# Fitting an antibody Fv to a putative quinol monooxygenase

The target was a putative quinol monooxygenase from an unclassified Formosa, possibly a single domain of it. The site combined a helical surface, a neighbouring strand and the loop between them. The binder was an antibody Fv with heavy (HC) and light (LC) variable domains. All structures and outcomes here were computed, and none was measured in a laboratory.

Target sequence: MKNQLSIIAKISAKAEHTEFVKDALLHLVKASRPDKGCINYNLLQDNTDKNSFVVYENWKDEAALDLHLNTAHFKAFMEKTEGMLSEFTVNKMTMIS

Starting Fv: VH: QVQLVQSGAEVKKPGSSVKVSCKASGGGSSIGVISWVRQAPGQGLEWMGWIYPSKGETNYAQKFQGRVIITADESSNTAYMELNSLKSEDTAVYYCAKNVILPSFGINGLSIGPMDIWGQGTMVTVSS VL: DIVLTQTPLSLPVSLGDQASISCRSSQSLLDSDGSNQLHWYLQKPGQSPKLLIYKASIRDSGVPDRFSGSGSGTDFTLKISRVEAEDLGVYFCSQSLEGYTFTFGAGTKLELK

Structure prediction before any mutation:
Amino acid sequence: MKNQLSIIAKISAKAEHTEFVKDALLHLVKASRPDKGCINYNLLQDNTDKNSFVVYENWKDEAALDLHLNTAHFKAFMEKTEGMLSEFTVNKMTMIS
Amino acid sequence: QVQLVQSGAEVKKPGSSVKVSCKASGGGSSIGVISWVRQAPGQGLEWMGWIYPSKGETNYAQKFQGRVIITADESSNTAYMELNSLKSEDTAVYYCAKNVILPSFGINGLSIGPMDIWGQGTMVTVSS
Amino acid sequence: DIVLTQTPLSLPVSLGDQASISCRSSQSLLDSDGSNQLHWYLQKPGQSPKLLIYKASIRDSGVPDRFSGSGSGTDFTLKISRVEAEDLGVYFCSQSLEGYTFTFGAGTKLELK
Repeated sequence: MKNQLSIIAKISAKAEHTEFVKDALLHLVKASRPDKGCINYNLLQDNTDKNSFVVYENWKDEAALDLHLNTAHFKAFMEKTEGMLSEFTVNKMTMIS
Repeated sequence: QVQLVQSGAEVKKPGSSVKVSCKASGGGSSIGVISWVRQAPGQGLEWMGWIYPSKGETNYAQKFQGRVIITADESSNTAYMELNSLKSEDTAVYYCAKNVILPSFGINGLSIGPMDIWGQGTMVTVSS
Repeated sequence: DIVLTQTPLSLPVSLGDQASISCRSSQSLLDSDGSNQLHWYLQKPGQSPKLLIYKASIRDSGVPDRFSGSGSGTDFTLKISRVEAEDLGVYFCSQSLEGYTFTFGAGTKLELK
């Protein structure tokens, strides 16, 4: 896909909030997969650090990602988890293989 | 749905201080980021500063540095704006507003975005 | 500080007209992640401001598609394809570059001729 956009989101929960954040992420995944232009939206948990999660996403283009960030379910996720995360880093990537 | 409800109108004398409250309801466990914006009668909007309680950070517009103090009480989901050494030019409606927190790619991952939810405003009149 | 200059300051229209409002920034609003940190608000008479468009072109939830935003860097435009009575009020552009400080344009009053 020429304009396809990949996203790696690293999200770590504070230890006392891990189960809540995990459940919030699972809900976010389910709500996000039907978003216009979403190719895939996958949640991974680190095998060693159970507080650590990665969301691997592929979008048709930047415009699709922008629409996703404006959805009620994405805004709700950010609101519900405010103050519960020890890390939230997001990188835009190009698939090269 | 998050709602912001502000304290009532105030009449103040020059040289005094005012403290306006902004209570958030219907939100999560954190108040989030709260900005304060004022509007003098017939004038435009003027951003005063924000508070980010979960990070322990505040930031103020240079015009208000030294005169404004923005605080928050997370246990009551309430933010406060205190403006000192009041002058007649400080007569305005004072708004609190909740900033959207958006992904900011390639740095710390989050950035403070525009003000999505606004309080009803608090009229502060400074008269001699 | 980043200065935002809006033109015109007053825009008289008839209902059904197309309206165009310009916002020019004293410096580029293109953030390090490649997005333009320029936003548009509408303040209707007697009301608090309401977010219309953020990041130059993204409509907030519930904003009609007759509103569109465009531009990049220093020059931005808000267009209303067919003005309705509920669109009357003062439009402000605002910047949030790097999330540190915020400034507003002086406003454009959209009013009936």

Numbering runs sequentially along each chain rather than by an antibody scheme. Binder residues carry HC or LC, and all others belong to the target. Each mutant was made from, and compared with, the best design up to that point, called the template.

In the starting model, CDR-H3 laid HC Pro103, HC Phe105 and HC Leu110 on a largely hydrophobic patch, while HC Gly106 formed a main-chain hydrogen bond with Val90. CDR-H1 and CDR-H2 met Glu82, and the region around CDR-L2 met Asp66, Asn70 and Lys75.

## The rim and the hydrophobic patch

In the model, HC Ser29Asn + LC Ser61Phe appeared to leave the Fv no better or worse at binding. HC Ser29 in CDR-H1 had brushed Glu82 and Met84, and the asparagine brushed Glu79, Lys80 and Met84. In CDR-L2, LC Ser61 had grazed Asn70 and Lys75, and the phenylalanine only Asn70. Both positions probably lay too far out to matter much, and the starting design remained the template.

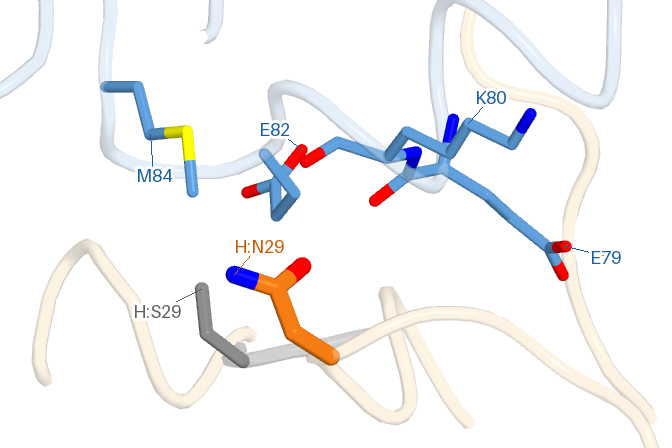
HC Ser29Asn near Glu79, Lys80, Glu82 and Met84, with the old side chain gray, the new one orange and target residues blue. The close-ups each come from a single predicted structure, whose polar contacts are dashed; only those that persist from model to model count as bonds in the text.

Carrying HC Phe105Thr + LC Asp60Gly, the Fv was predicted to bind more weakly than the template. HC Phe105 had rested against Leu65, Leu69, Val90 and Lys92, and LC Asp60 in CDR-L2 had formed a salt bridge with Lys75. The mutant could not be placed reliably on the target. Losing either the ring's broad nonpolar surface or the charge could have been responsible.

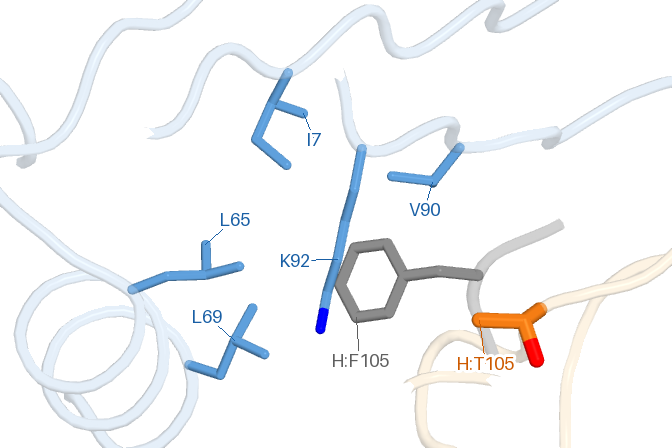
HC Phe105Thr, laid onto the template's pose, with Ile7, Leu65, Leu69, Val90 and Lys92.

For this Fv, HC Ser29Ala + HC Leu110Glu was predicted to hinder binding. No dependable complex emerged. HC Ser29 had been peripheral, whereas HC Leu110 had lain against Met78 and Phe88. Burying a carboxylate among nonpolar groups is costly, making the glutamate the likelier cause, though it was not tested alone.

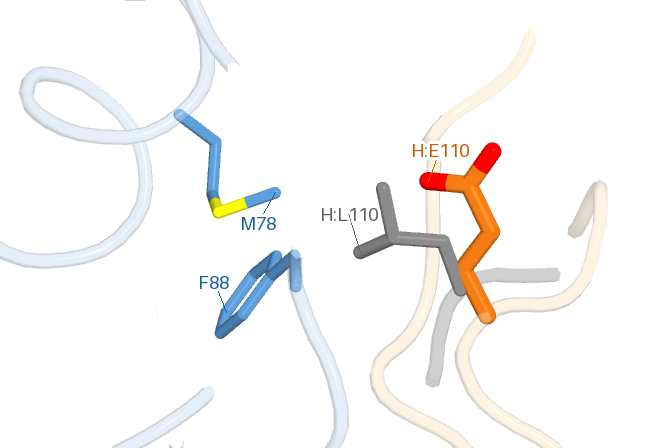
HC Leu110Glu, laid onto the template's pose, with Met78 and Phe88.

Predicted binding after HC Ser54Asn + HC Gly109Tyr was reduced. HC Ser54 in CDR-H2 had hydrogen-bonded to Glu82, and HC Gly109 in CDR-H3 had skimmed Phe88 and Thr89. The mutant's placement was uncertain, so its contacts offered no explanation, but a tyrosine may have been too bulky so near the strand.

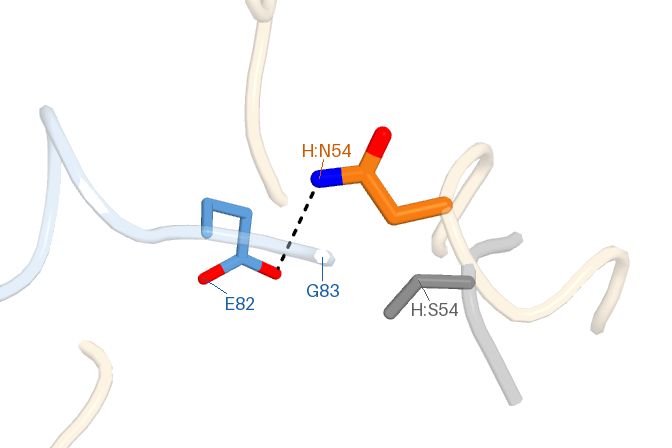
HC Ser54Asn with Glu82 and Gly83.

## The helix face and the strand

Versus the template, the HC Ile107Thr + LC Ile58Trp mutant was predicted to be the stronger binder, and it became the new template. HC 107 in CDR-H3 only grazed Thr89, before and after. In CDR-L2, LC Ile58 had lain against Asp66 and Asn70, whereas the tryptophan covered Asp66 and Leu69, plausibly giving the helix a broader partner.

The Fv also moved on the target. HC Ser104 gained main-chain hydrogen bonds with Phe88 and Val90, and HC Lys98 a salt bridge with Glu82. Meanwhile HC Ser54 lost Glu82, HC Phe105 lost Leu65 and HC Leu110 lost Met78. Neither change could be credited alone.

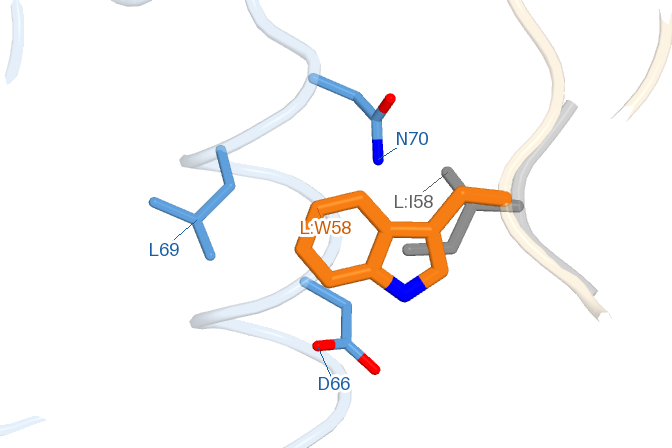
LC Ile58Trp with Asp66, Leu69 and Asn70, the old binder laid onto the new pose.

With HC Gly106Asp in place, the Fv underperformed the template in the prediction. The glycine's main-chain bond to Val90 disappeared, and the aspartate found no lasting partner. HC Ser104 also lost its bonds to the strand. HC Lys98 switched from Glu82 to Glu79, HC Ser54 regained Glu82 and HC Phe105 regained Leu65, but these apparently did not compensate.

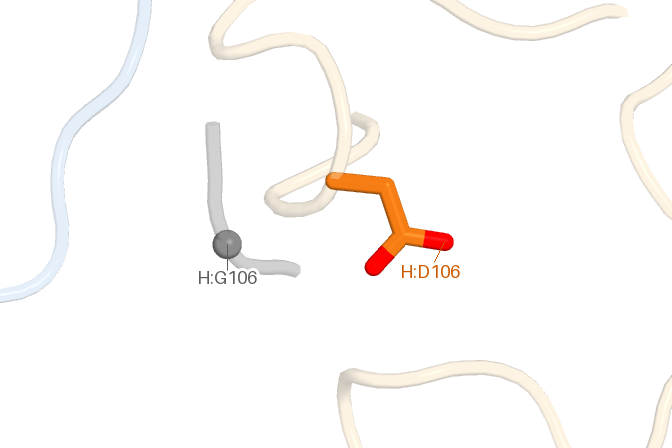
HC Gly106Asp, the old binder laid onto the new pose, with no target residue close enough to draw.

In the model, HC Gly106Ser appeared to leave the Fv far better at binding, and the mutant became the template. Like the aspartate, the serine had no persistent contact, and the strand bonds of HC 104 and HC 106 were lost, as was the bridge from HC Lys98 to Glu82. This time, however, HC Asn108 took up main-chain bonding with Val90, and HC Phe105 reached Ile7 as well as Leu65.

The serine therefore seemed to act through the shape of the loop. Replacing glycine restricts a backbone, but the aspartate showed that this was not sufficient. A small, uncharged side chain may have been what allowed the new arrangement.

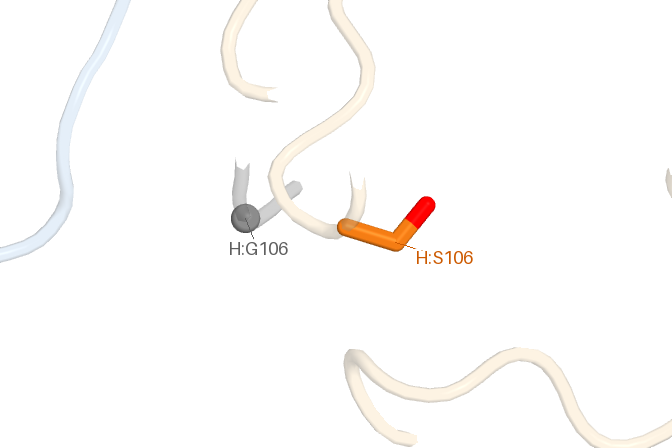
HC Gly106Ser, the old binder laid onto the new pose, with no target residue close enough to draw.

## The Glu82 loop and the surroundings of CDR-H3

Carrying HC Ser30Asn + HC Gly109Ser, the Fv was predicted to bind more strongly than the template, which it replaced. HC Ser30 in CDR-H1 had leaned on Glu82. The longer asparagine kept that contact and added a hydrogen bond to the glutamate's backbone, while HC Lys98 recovered its salt bridge there. HC Ser109 brushed Thr89 in addition to the glycine's neighbours, Phe88 and Val90. A firmer hold on Glu82 was a plausible explanation, although the changes were not separated.

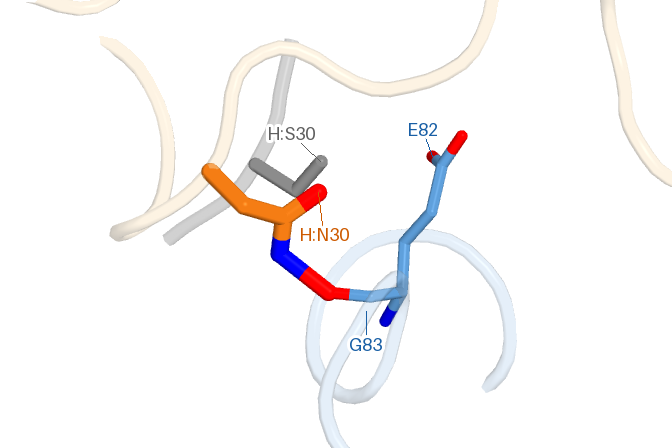
HC Ser30Asn with Glu82 and Gly83.

For this Fv, HC Leu102Gln + HC Ser106Gly was predicted to hinder binding severely. Neither original CDR-H3 residue had held the target directly, whereas HC Gln102 bonded to the backbone of Leu69 and HC Gly106 to that of Val90. Yet the Fv shifted, and although HC Tyr52 and HC Ser54 picked up Glu82, HC Lys98 lost its bridge and HC Phe105 lost Ile7 and Asn91. The new bonds probably mattered less than the seating of the ring.

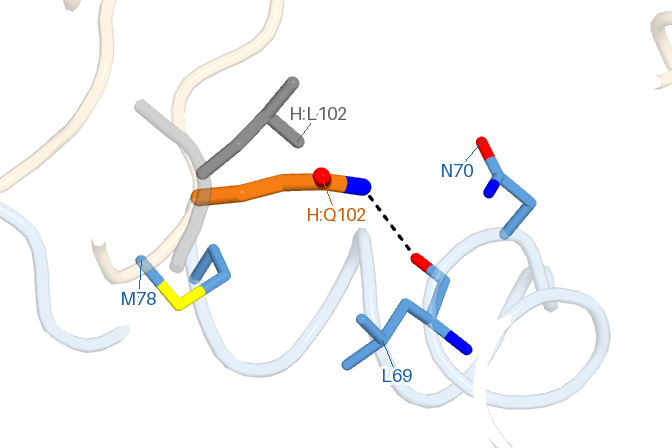
HC Leu102Gln with Leu69, Asn70 and Met78.

Predicted binding after HC Ser54Phe + HC Leu110Val was greatly reduced. HC Ser54 had only skirted Lys14 and Gly83, while HC Leu110 again lay against Met78 and Phe88. The mutant had no trustworthy pose. Valine may have been too short to reach that patch, or phenylalanine too large for the polar rim.

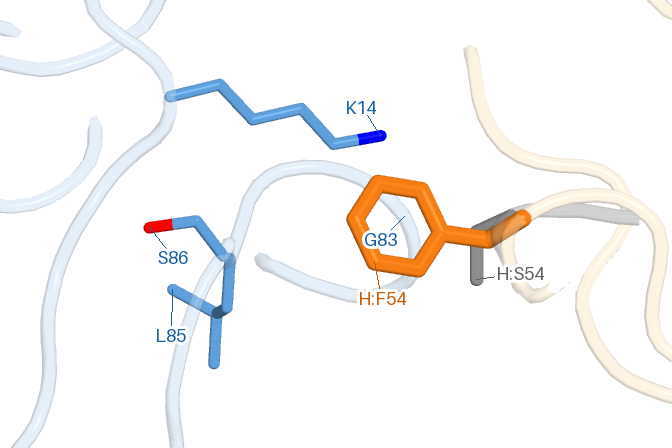
HC Ser54Phe, laid onto the template's pose, with Lys14, Gly83, Leu85 and Ser86.

Versus the template, the HC Tyr52Arg + HC Ser106Gly mutant was predicted to be much the weaker binder. HC Tyr52 in CDR-H2 had made no regular contact. The arginine formed a salt bridge with Glu82, but HC Lys98 lost its own. HC Gly106 again bonded to Val90, the Fv moved, and HC Phe105 again left Ile7 and Asn91. This recurring pattern pointed to the glycine, without clearing the arginine.

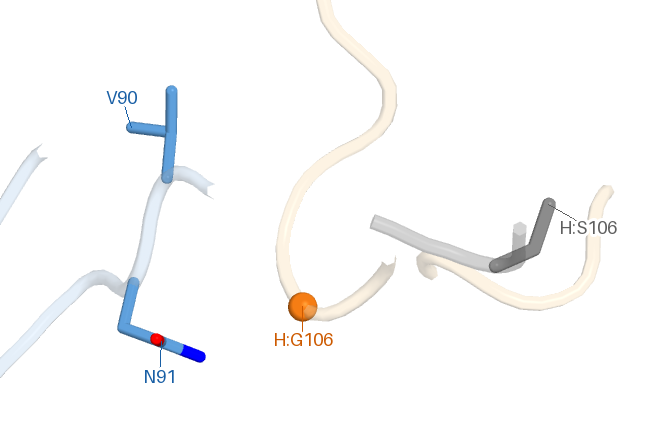
HC Ser106Gly with Val90 and Asn91, the old binder laid onto the new pose.

With LC Thr101Val in place, the Fv matched the template in predicted binding. Neither of these similarly shaped residues engaged the target from CDR-L3, so trading a hydroxyl for a methyl group had little to act on. The template was kept.

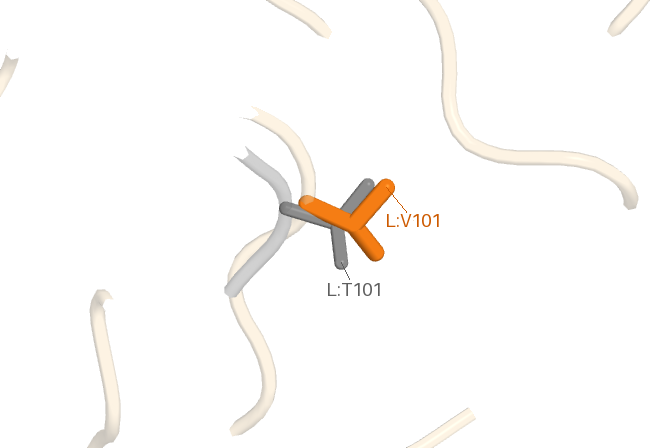
LC Thr101Val, with no target residue close enough to draw.

## The pocket around HC 105

In the model, HC Phe105Leu + HC Ser106Gly appeared to leave the Fv far worse at binding. The template's ring sat among Ile7, Leu65, Leu69, Val90, Asn91 and Lys92, with HC Ser106 free of the target. No reliable pose was found for the mutant. Leucine is hydrophobic but smaller, and may have underfilled the pocket, although the glycine alone could have explained the loss.

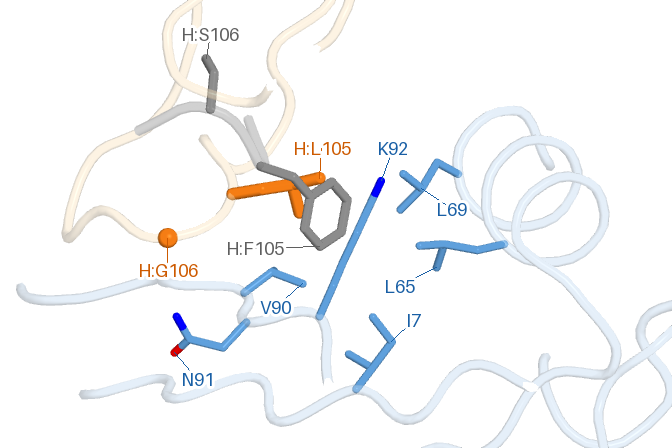
HC Phe105Leu + HC Ser106Gly with Ile7, Leu65, Leu69, Val90, Asn91 and Lys92.

Carrying HC Gly32Thr + HC Phe105Val, the Fv was predicted to bind far more weakly than the template. Its position on the target was again unresolved. Valine probably could not span the pocket as the ring had. HC Gly32 in CDR-H1 had just reached Glu82, and a branched residue there might also have disturbed that loop.

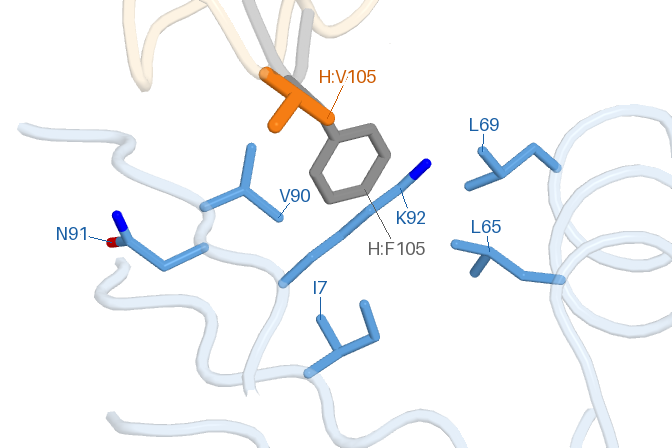
HC Phe105Val, laid onto the template's pose, with Ile7, Leu65, Leu69, Val90, Asn91 and Lys92.

For this Fv, HC Ser29Asp + HC Phe105Gln was predicted to hinder binding greatly. The model gave no convincing complex. HC Ser29 had merely brushed Met84, so suspicion fell mainly on the polar amide that replaced the ring in a mostly nonpolar pocket.

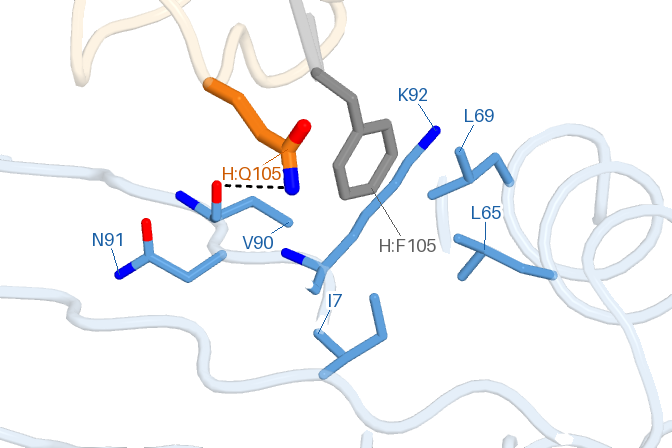
HC Phe105Gln with Ile7, Leu65, Leu69, Val90, Asn91 and Lys92.

## What the target wants

The best design was the last template, HC Ser30Asn + HC Gly106Ser + HC Ile107Thr + HC Gly109Ser + LC Ile58Trp. Its interface was modelled with confidence, and its predicted binding far exceeded that of the starting Fv.

Final Fv: VH: QVQLVQSGAEVKKPGSSVKVSCKASGGGSNIGVISWVRQAPGQGLEWMGWIYPSKGETNYAQKFQGRVIITADESSNTAYMELNSLKSEDTAVYYCAKNVILPSFSTNSLSIGPMDIWGQGTMVTVSS VL: DIVLTQTPLSLPVSLGDQASISCRSSQSLLDSDGSNQLHWYLQKPGQSPKLLIYKASWRDSGVPDRFSGSGSGTDFTLKISRVEAEDLGVYFCSQSLEGYTFTFGAGTKLELK

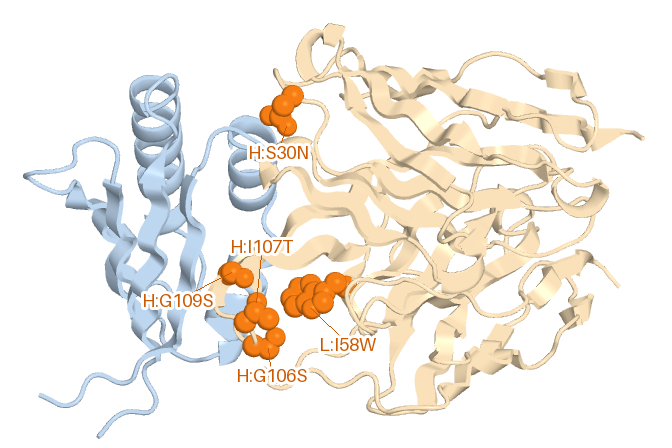
The final complex, with the target pale blue, the binder pale orange and side chains that differ from the start as orange spheres.

The predictions favored a hydrophobic core supplied by CDR-H3: an aromatic ring at HC 105, leucine at HC 110 against Met78 and Phe88, and HC Pro103 against Phe74 and Phe88. They favored serine at HC 106, which apparently shaped the loop so that HC Asn108 paired with Val90.

Around this core, the preferred design held Glu82 with an amide at HC 30, the backbone of HC Val33 and a positive charge at HC 98. On the helices it set the broad ring of LC Trp58 against Asp66, Leu67 and Asn70, while the framework residue LC Tyr54 hydrogen-bonded to Asn70 and Lys75.

The predictions argued against glycine or aspartate at HC 106. They also disfavored smaller or polar residues at HC 105 and HC 110, and bulky rings at HC 54 and HC 109, though each of these was tried only alongside another change. New hydrogen bonds and salt bridges did not rescue predicted binding when HC Phe105 lost part of its pocket.